# Fitting a minibinder to a ribonuclease P protein

The starting design is a 72-residue, four-helix minibinder, modelled with its fourth helix lying against the ribonuclease P protein component from Zavarzinella. Every structure and outcome here comes from computationally predicting and rating the interface, not from measurement.

Target: MPRFRPYEHLRRAADFQAVYDRRRSAANGILVVYARENGMAYSRVGLSVSKKFGSAVRRNRIRRLLREAYRLSKEELPTGYDFVLVPRPRDDYALGDIRESLGKLVKQAVKKIEKDAQEPKPAEEPT

Starting design: MNLEEEKSLYEILSIVMSKAMPEFDKESQEIMKEAYRRFEETGSYEKLEEVFDKNPDVVFEVLQVYEKLLSQ

A model of the two together, with the target as the first chain:
Amino acid sequence: MPRFRPYEHLRRAADFQAVYDRRRSAANGILVVYARENGMAYSRVGLSVSKKFGSAVRRNRIRRLLREAYRLSKEELPTGYDFVLVPRPRDDYALGDIRESLGKLVKQAVKKIEKDAQEPKPAEEPT
Amino acid sequence: MNLEEEKSLYEILSIVMSKAMPEFDKESQEIMKEAYRRFEETGSYEKLEEVFDKNPDVVFEVLQVYEKLLSQ
Repeated sequence: MPRFRPYEHLRRAADFQAVYDRRRSAANGILVVYARENGMAYSRVGLSVSKKFGSAVRRNRIRRLLREAYRLSKEELPTGYDFVLVPRPRDDYALGDIRESLGKLVKQAVKKIEKDAQEPKPAEEPT
Repeated sequence: MNLEEEKSLYEILSIVMSKAMPEFDKESQEIMKEAYRRFEETGSYEKLEEVFDKNPDVVFEVLQVYEKLLSQ
């Protein structure tokens, strides 16, 4: 059974900011996934659930579903990235739909990052 | 390329609170005020960031509103 270990959780505000500032994301009607390379042998995941989407009970239910979807999917997902998952407001969420969206959007966001590494950057020599 | 220099969460928070506080729900506003007050009391970015470390949802909300302000 896949485990979701404490060190796999993104916790620090500075790390959330770094993921946001990387500017690589993918979205559909269920979820937005932000991604950044982390240089580690494993991936980390953080959640961002807007308080304007509902009660604390509803937000905690969405967090539980997102964590479970990630835990069940992580062995199929790329390693070496920090992800932030942002659920979109919807009437209801099904775990299977979240898992399907998560898998697709993570791969899309990572593909954008991989494309960055393939394209030359003018004046972006190592410093 | 973003020519804007890297800004701390304190600098971003200060700008967002000045120009866009109504964009946030009441709970997020209280978290932002607490983080800002920690800096005012201590002069410490670390003390401000400790509040956000416990409230990561608000970090992304603040950053998103800041980005919106830059685009206006």

On helix 4, binder Phe60 sits in a largely hydrophobic patch formed by target Phe16, Tyr20, Tyr34, Ser48, Val84 and Val86. To either side, binder Asp57 and Glu67 meet positively charged target residues.

Each design alters the reference, meaning the best binder so far, initially the starting design. Replaced residues always belong to the binder.

## Around target Lys51

Problem: Design 1 has leucine in place of both Ser28 and Ile31, which graze target Lys51, and arginine in place of Gln64, which rests on target Tyr20. Does it lose or gain affinity?

Solution: It loses much of its predicted affinity. No reliable pose emerges, so contacts cannot show which replacement is responsible.

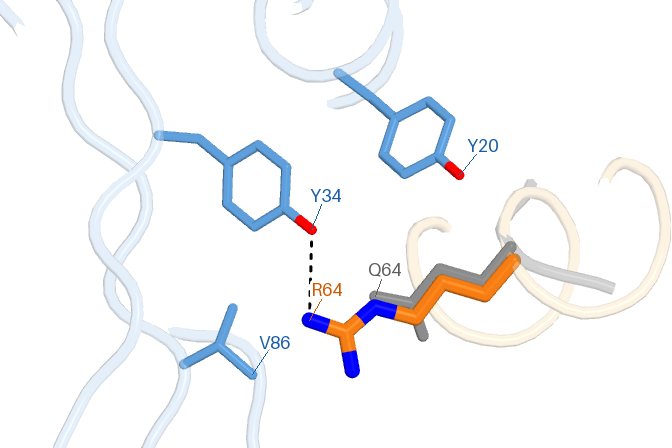
Arginine (orange) in place of Gln64 (gray), with target Tyr20, Tyr34 and Val86 (blue). Each close-up shows one of several predicted models, with close polar atoms joined by dashes; the text counts only contacts that most of the models share.

Problem: Design 2 has only alanine in place of Ile31, at the fringe of target Lys51. Does it bind less or more avidly?

Solution: Less avidly, by prediction, and its placement is uncertain. Since Ile31 hardly meets the target, it may instead support the binder's own fold.

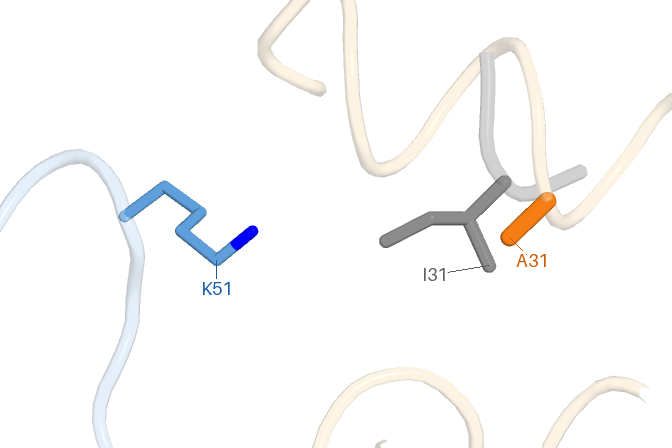
Alanine in place of Ile31, with target Lys51.

Problem: Design 3 has lysine in place of Asp57, which lies against target Ser48 and Val49, hydrogen-bonds to the Val49 backbone and forms salt bridges with target Lys51 and Arg63. What happens to binding?

Solution: It is predicted to go down. The binder shifts, and the lysine touches target Phe16 while sitting near target Arg63. Trading attraction for repulsion is the likely cost.

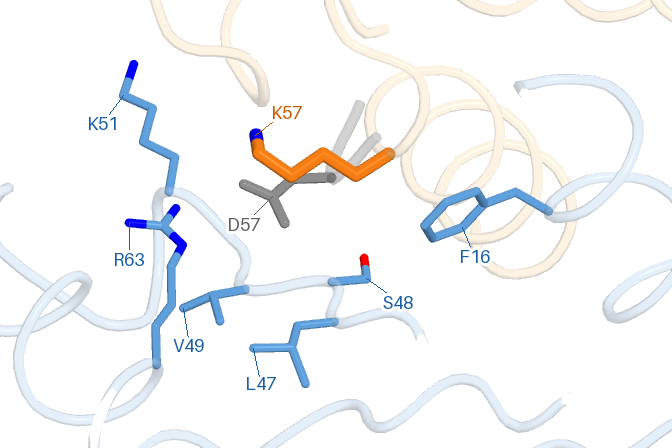
Lysine in place of Asp57, with target Phe16, Lys51 and Arg63.

Problem: Design 4 has glutamine in place of Lys7, whose backbone bonds to target Gln17; leucine in place of Asp57, partner of target Lys51 and Arg63; and serine in place of Glu67, partner of target Arg23. What does this do to binding?

Solution: It greatly weakens predicted binding, leaving no dependable pose. Removing both acids may matter, although neither is tested alone here.

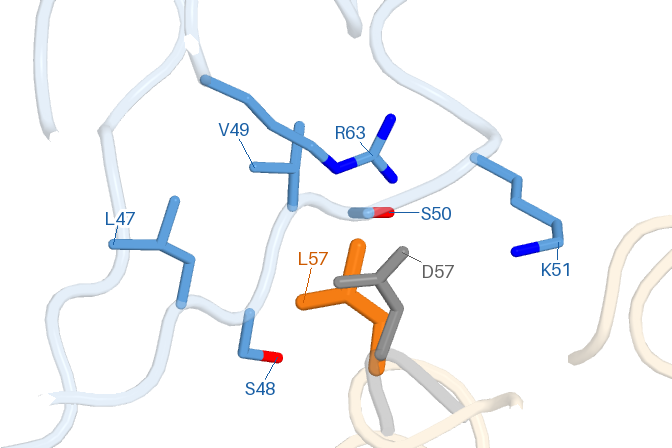
Leucine in place of Asp57, overlaid on the reference pose, with target Val49, Lys51 and Arg63.

## The patch around target Phe16 and its borders

Problem: Design 5 has methionine in place of Leu9, which touches target Ala13; phenylalanine in place of Asp25, which touches target Lys51; and serine in place of Phe60 in the hydrophobic patch. Is affinity lost or gained?

Solution: Predicted affinity drops sharply, and the binder cannot be placed with confidence. Small, polar serine probably leaves the patch unfilled, though the other replacements may contribute.

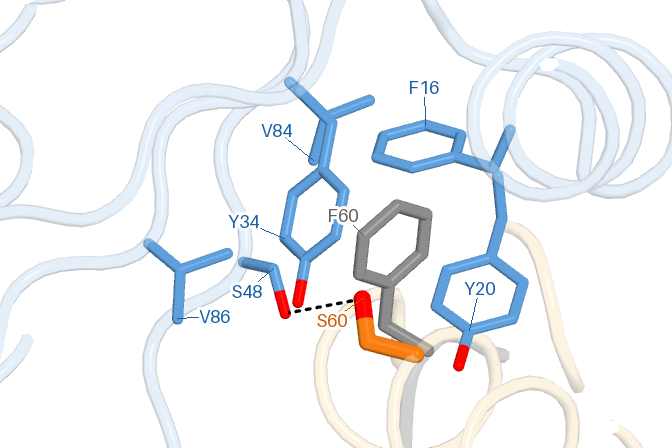
Serine in place of Phe60, with target Phe16, Tyr20, Tyr34 and Val84.

Problem: Design 6 has leucine in place of Pro56, which rests on target Phe16. Does it bind less or more avidly?

Solution: Far more avidly in the prediction, and it becomes the reference. Leu56 keeps target Phe16 and also reaches target Arg11, Arg12 and Ala13, plausibly burying more surface. Binder Asp53 gains a salt bridge to target Arg12, and binder Gln64 a hydrogen bond to target Tyr34.

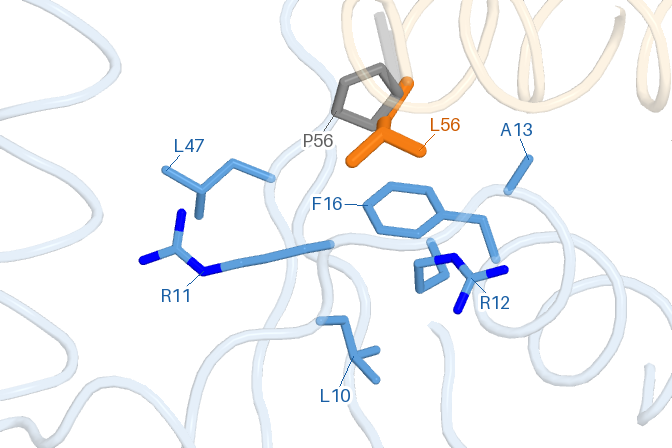
Leucine in place of Pro56, with target Arg11, Arg12, Ala13 and Phe16.

Problem: Design 7 has alanine in place of Asp57, leucine in place of Phe60 and glutamine in place of Glu67. On the target, the originals engage Lys51, the hydrophobic patch, and Tyr20 with Arg23, respectively. What happens to binding?

Solution: It is expected to fall steeply, and no trustworthy pose remains. Losing salt bridges while shrinking the central side chain may remove too much at once.

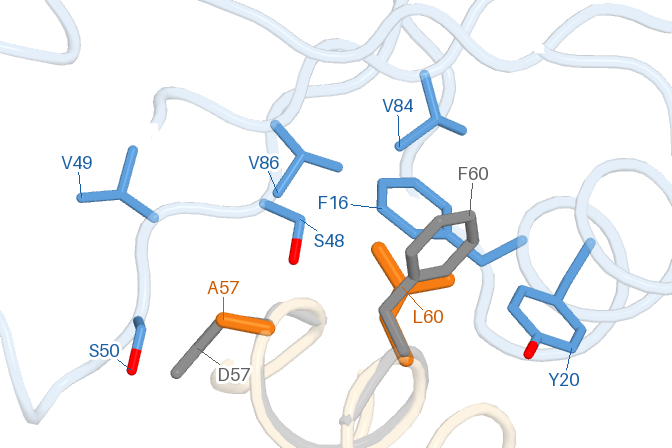
Leucine in place of Phe60 and alanine in place of Asp57, overlaid on the reference pose, with target Phe16, Tyr20 and Ser48.

Problem: Design 8 has leucine in place of Asn2, which lacks a steady contact; tyrosine in place of Leu9, which brushes target Ala13 and Gln17; and phenylalanine in place of Glu27, which leans on target Lys51. What does this do to binding?

Solution: It severely weakens modelled binding, with the pose unresolved. Losing an acid beside a lysine is one possible cause.

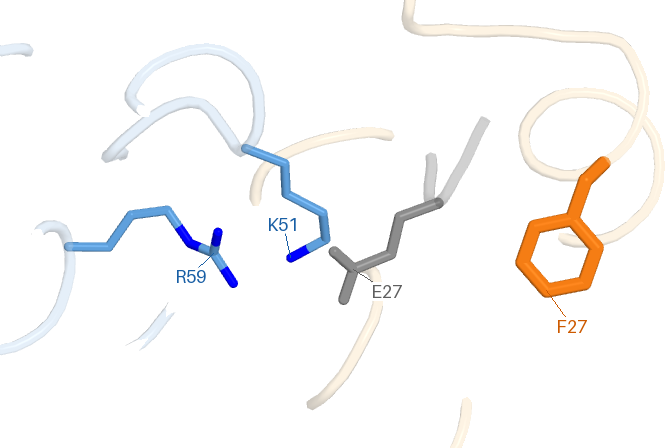
Phenylalanine in place of Glu27, overlaid on the reference pose, with target Lys51 and Arg59.

## Along helix 4

Problem: Design 9 has serine in place of Asn55, which skims target Lys51; threonine in place of Leu63, which covers target Gln17 and Tyr20; and aspartate in place of Gln64, which meets target Tyr20 and Tyr34. Does it lose or gain affinity?

Solution: It loses heavily in predicted affinity and has no convincing pose. The shorter side chains might leave target Tyr20 poorly covered.

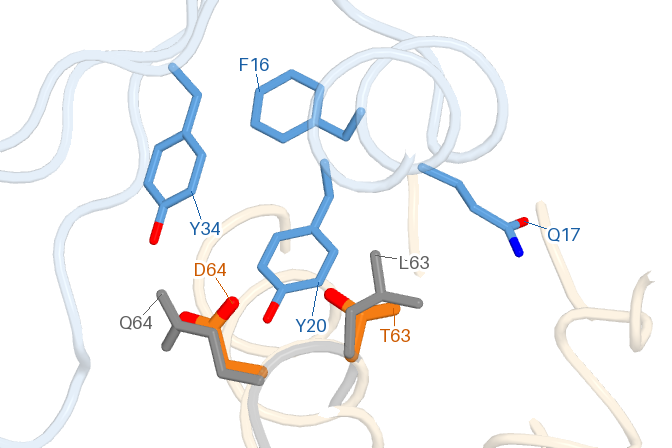
Threonine in place of Leu63 and aspartate in place of Gln64, overlaid on the reference pose, with target Gln17, Tyr20 and Tyr34.

Problem: Design 10 has only phenylalanine in place of Leu63, against target Gln17 and Tyr20. Does it bind less or more avidly?

Solution: Far less avidly, as computed, with no reliable placement. Both side chains are hydrophobic, which suggests that the ring's size or shape fits poorly.

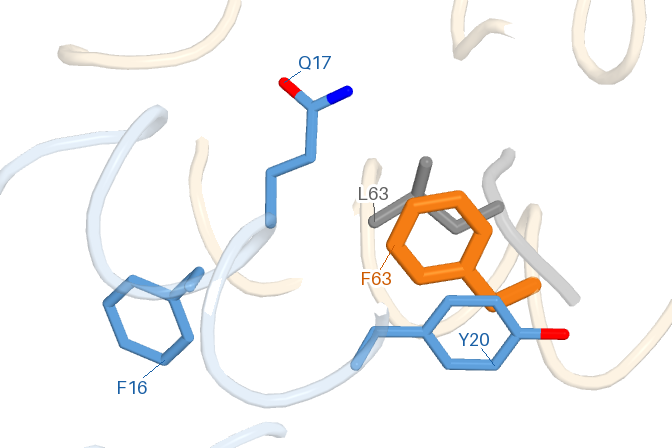
Phenylalanine in place of Leu63, with target Phe16, Gln17 and Tyr20.

Problem: Design 11 has glutamate in place of Ile31, now against target Lys51; leucine in place of Tyr45, which grazes target Gln17; and phenylalanine in place of Leu56, which contacts target Arg11, Arg12, Ala13 and Phe16. What happens to binding?

Solution: Predicted binding goes far down, and the pose is uncertain. Crowding at binder position 56 or a disturbed fold could each explain it.

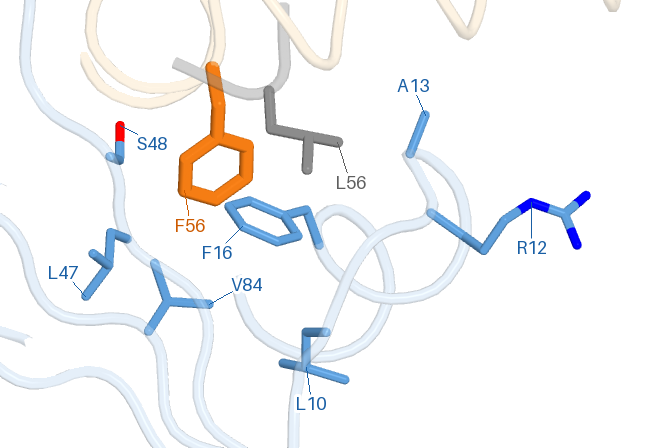
Phenylalanine in place of Leu56, overlaid on the reference pose, with target Arg12, Ala13 and Phe16.

Problem: Design 12 has leucine in place of Val59, which sits on target Ala13. What does this do to binding?

Solution: It weakens predicted binding. Leu59 still touches target Ala13, and the backbone of binder Leu63 gains a hydrogen bond to target Tyr20, but binder Leu56 loses target Arg12. The extra bulk may nudge the helix out of position.

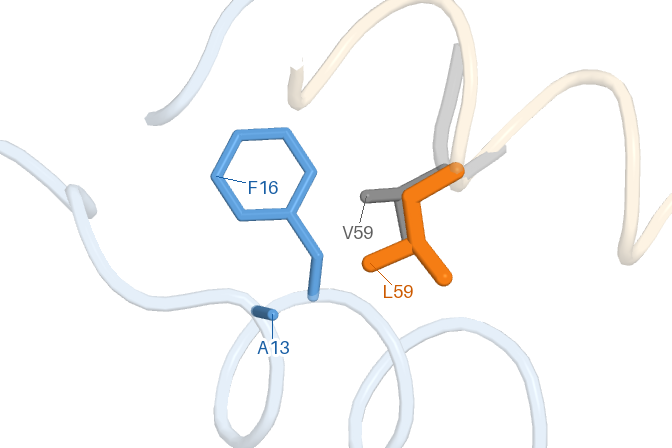
Leucine in place of Val59, with target Ala13 and Phe16.

Problem: Design 13 has alanine in place of Glu6, which touches target Asp21; proline in place of Leu56, beside target Arg11, Arg12, Ala13 and Phe16; and methionine in place of Phe60 in the hydrophobic patch. Is affinity lost or gained?

Solution: It gains predicted affinity, and all three replacements enter the reference. Ala6 has no steady contact, Pro56 keeps only target Phe16, and Met60 covers target Phe16, Tyr20, Tyr34 and Val84. Since leucine alone outperformed proline earlier, the gain probably comes from relieving repulsion with target Asp21, from methionine's flexible fit, or both.

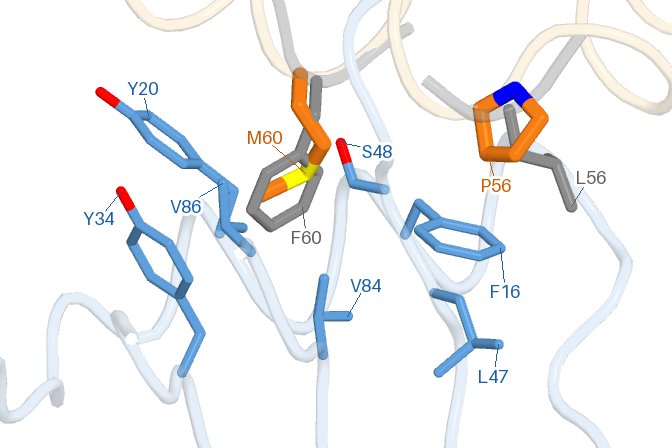
Methionine in place of Phe60 and proline in place of Leu56, with target Phe16, Tyr20, Tyr34 and Val84.

## From target Arg12 to Arg23

Problem: Design 14 has leucine in place of Asp25, now touching target Lys52; aspartate in place of Glu27, on target Lys51; and lysine in place of Glu67, which bonds to target Tyr20 and Arg23. Does it bind less or more avidly?

Solution: Much less avidly, by prediction, without a dependable pose. Repulsion between Lys67 and target Arg23 is a reasonable suspect, but is not isolated.

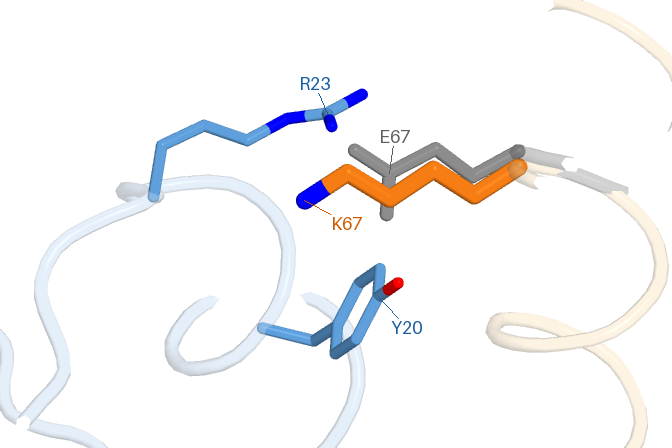
Lysine in place of Glu67, overlaid on the reference pose, with target Tyr20 and Arg23.

Problem: Design 15 has glutamine in place of Glu5, which has no lasting contact; tyrosine in place of Glu49, which skims target Arg12, Ala13 and Ala14; and methionine in place of Gln64, which touches target Tyr20 and bonds to target Tyr34. What happens to binding?

Solution: It is predicted to go up, making this the reference. Gln5 hydrogen-bonds to the target's Ala14 backbone and, through its own backbone, to target Gln17. Tyr49 lies over target Ala13 and Ala14 and also bonds to Gln17, while Met64 keeps target Tyr20. Fuller coverage of this target helix probably helps, though no replacement earns sole credit.

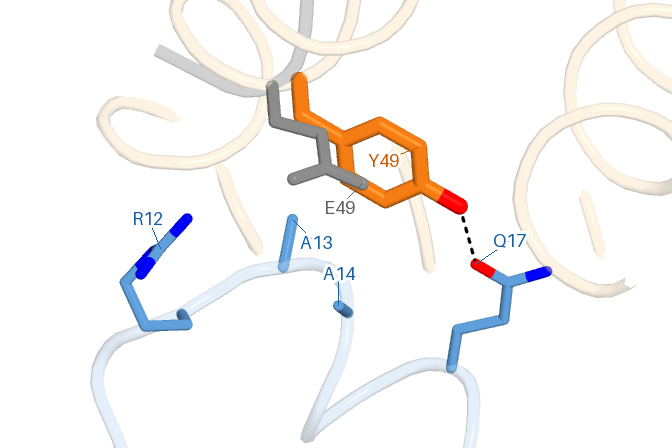
Tyrosine in place of Glu49, with target Ala13, Ala14 and Gln17.

Problem: Design 16 has methionine in place of Glu46, which has no stable contact; glutamate in place of Asp53, which pairs with target Arg12 and bonds to the target's Ala13 backbone; and aspartate in place of Glu67, partner of target Arg23. What does this do to binding?

Solution: It greatly weakens computed binding. Met46 finds no partner, both salt bridges survive and Asp67 adds a bond to target Tyr20, but Glu53 lacks the backbone bond. Acid length may matter, though the contacts hardly explain so large a loss.

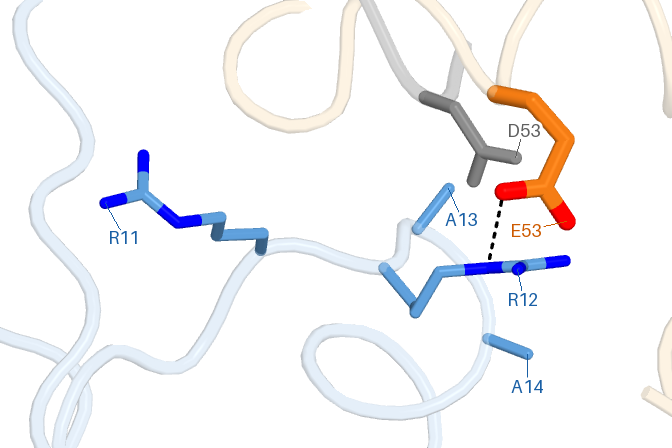
Glutamate in place of Asp53, with target Arg12 and Ala13.

Problem: Design 17 has phenylalanine in place of Met60 in the hydrophobic patch; glutamine in place of Leu63, on target Gln17 and Tyr20; and tyrosine in place of Met64, also on Tyr20. Does it lose or gain affinity?

Solution: It loses a great deal of predicted affinity. Phe60 adds target Val86 and Gln63 bonds to target Asp21, but the pose moves and binder Gln5 leaves target Ala14. Earlier references accommodated Phe60, so its new neighbours, or the combination, seem likelier causes.

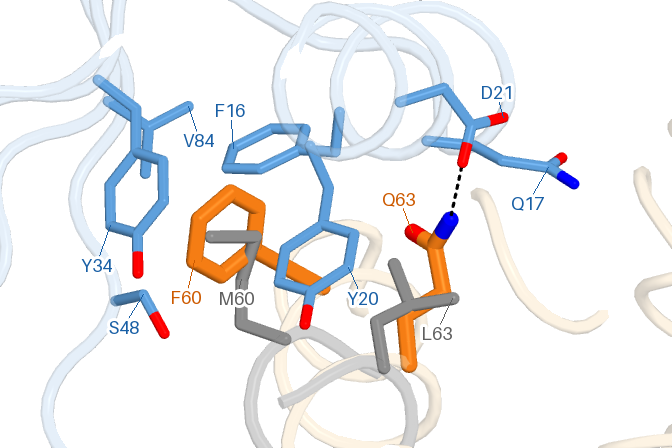
Phenylalanine in place of Met60 and glutamine in place of Leu63, with target Phe16, Gln17, Tyr20 and Asp21.

Problem: Design 18 has tyrosine in place of Leu9, on target Gln17; isoleucine in place of Phe52, which brushes target Ala13; and phenylalanine in place of Met64, on target Tyr20. Does it bind less or more avidly?

Solution: Far less avidly, as modelled. Tyr9 and Ile52 meet the same partners, and Phe64 adds target Tyr34 and Val86. Binder Asp57 gains bonds to target Val49 and Arg63, yet binder Ile31, Asn55 and Asp57 lose contacts with target Lys51, which may outweigh those additions.

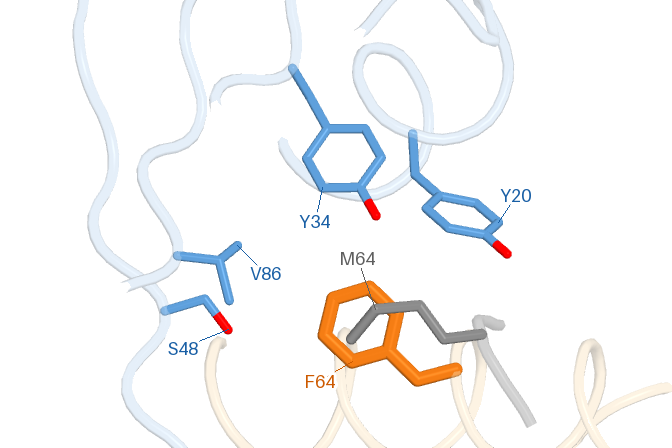
Phenylalanine in place of Met64, with target Tyr20, Tyr34 and Val86.

## The whole interface

Design 15 is the best overall, with a confidently modelled interface and far better predicted binding than the start. It carries forward Gln5, Ala6, Tyr49, Met60 and Met64, with position 56 back to proline.

Final design: MNLEQAKSLYEILSIVMSKAMPEFDKESQEIMKEAYRRFEETGSYEKLYEVFDKNPDVVMEVLMVYEKLLSQ

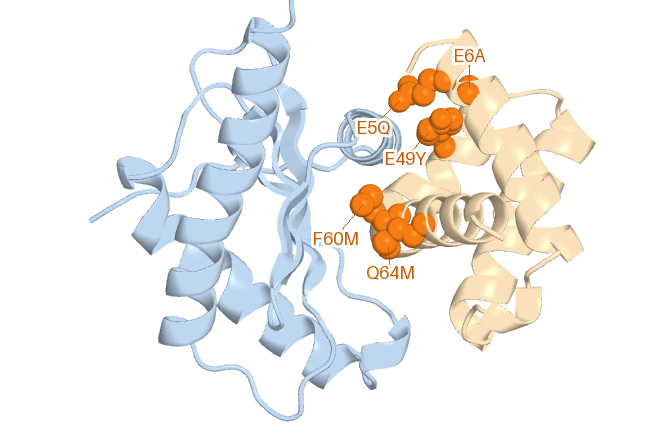
The final complex, with the target pale blue, the binder pale orange and side chains that differ from the start as orange spheres.

The predictions favor a hydrophobic face on binder helix 4: methionine or phenylalanine at 60 in the central patch, leucine at 63, valine at 59, and methionine or polar glutamine at 64 against target Tyr20. At binder position 56, leucine wins the only direct comparison, although proline also serves.

Around that face, they favor acids opposite the target's positive charges: binder Asp53 for target Arg12, Asp57 for target Lys51 and Glu67 for target Arg23. Binder Gln5 and Tyr49 near target Ala14 and Gln17, and a neutral residue at binder position 6, look helpful but are tested only in combination.

The clearest things to avoid in the binder are a positive charge at 57, extra bulk at 59 or 63, and trimming Ile31 to alanine. Designs with an aromatic ring at 64 also fare poorly, alongside other replacements. This target appears to reward side chains that fill their own space without dislodging contacts elsewhere.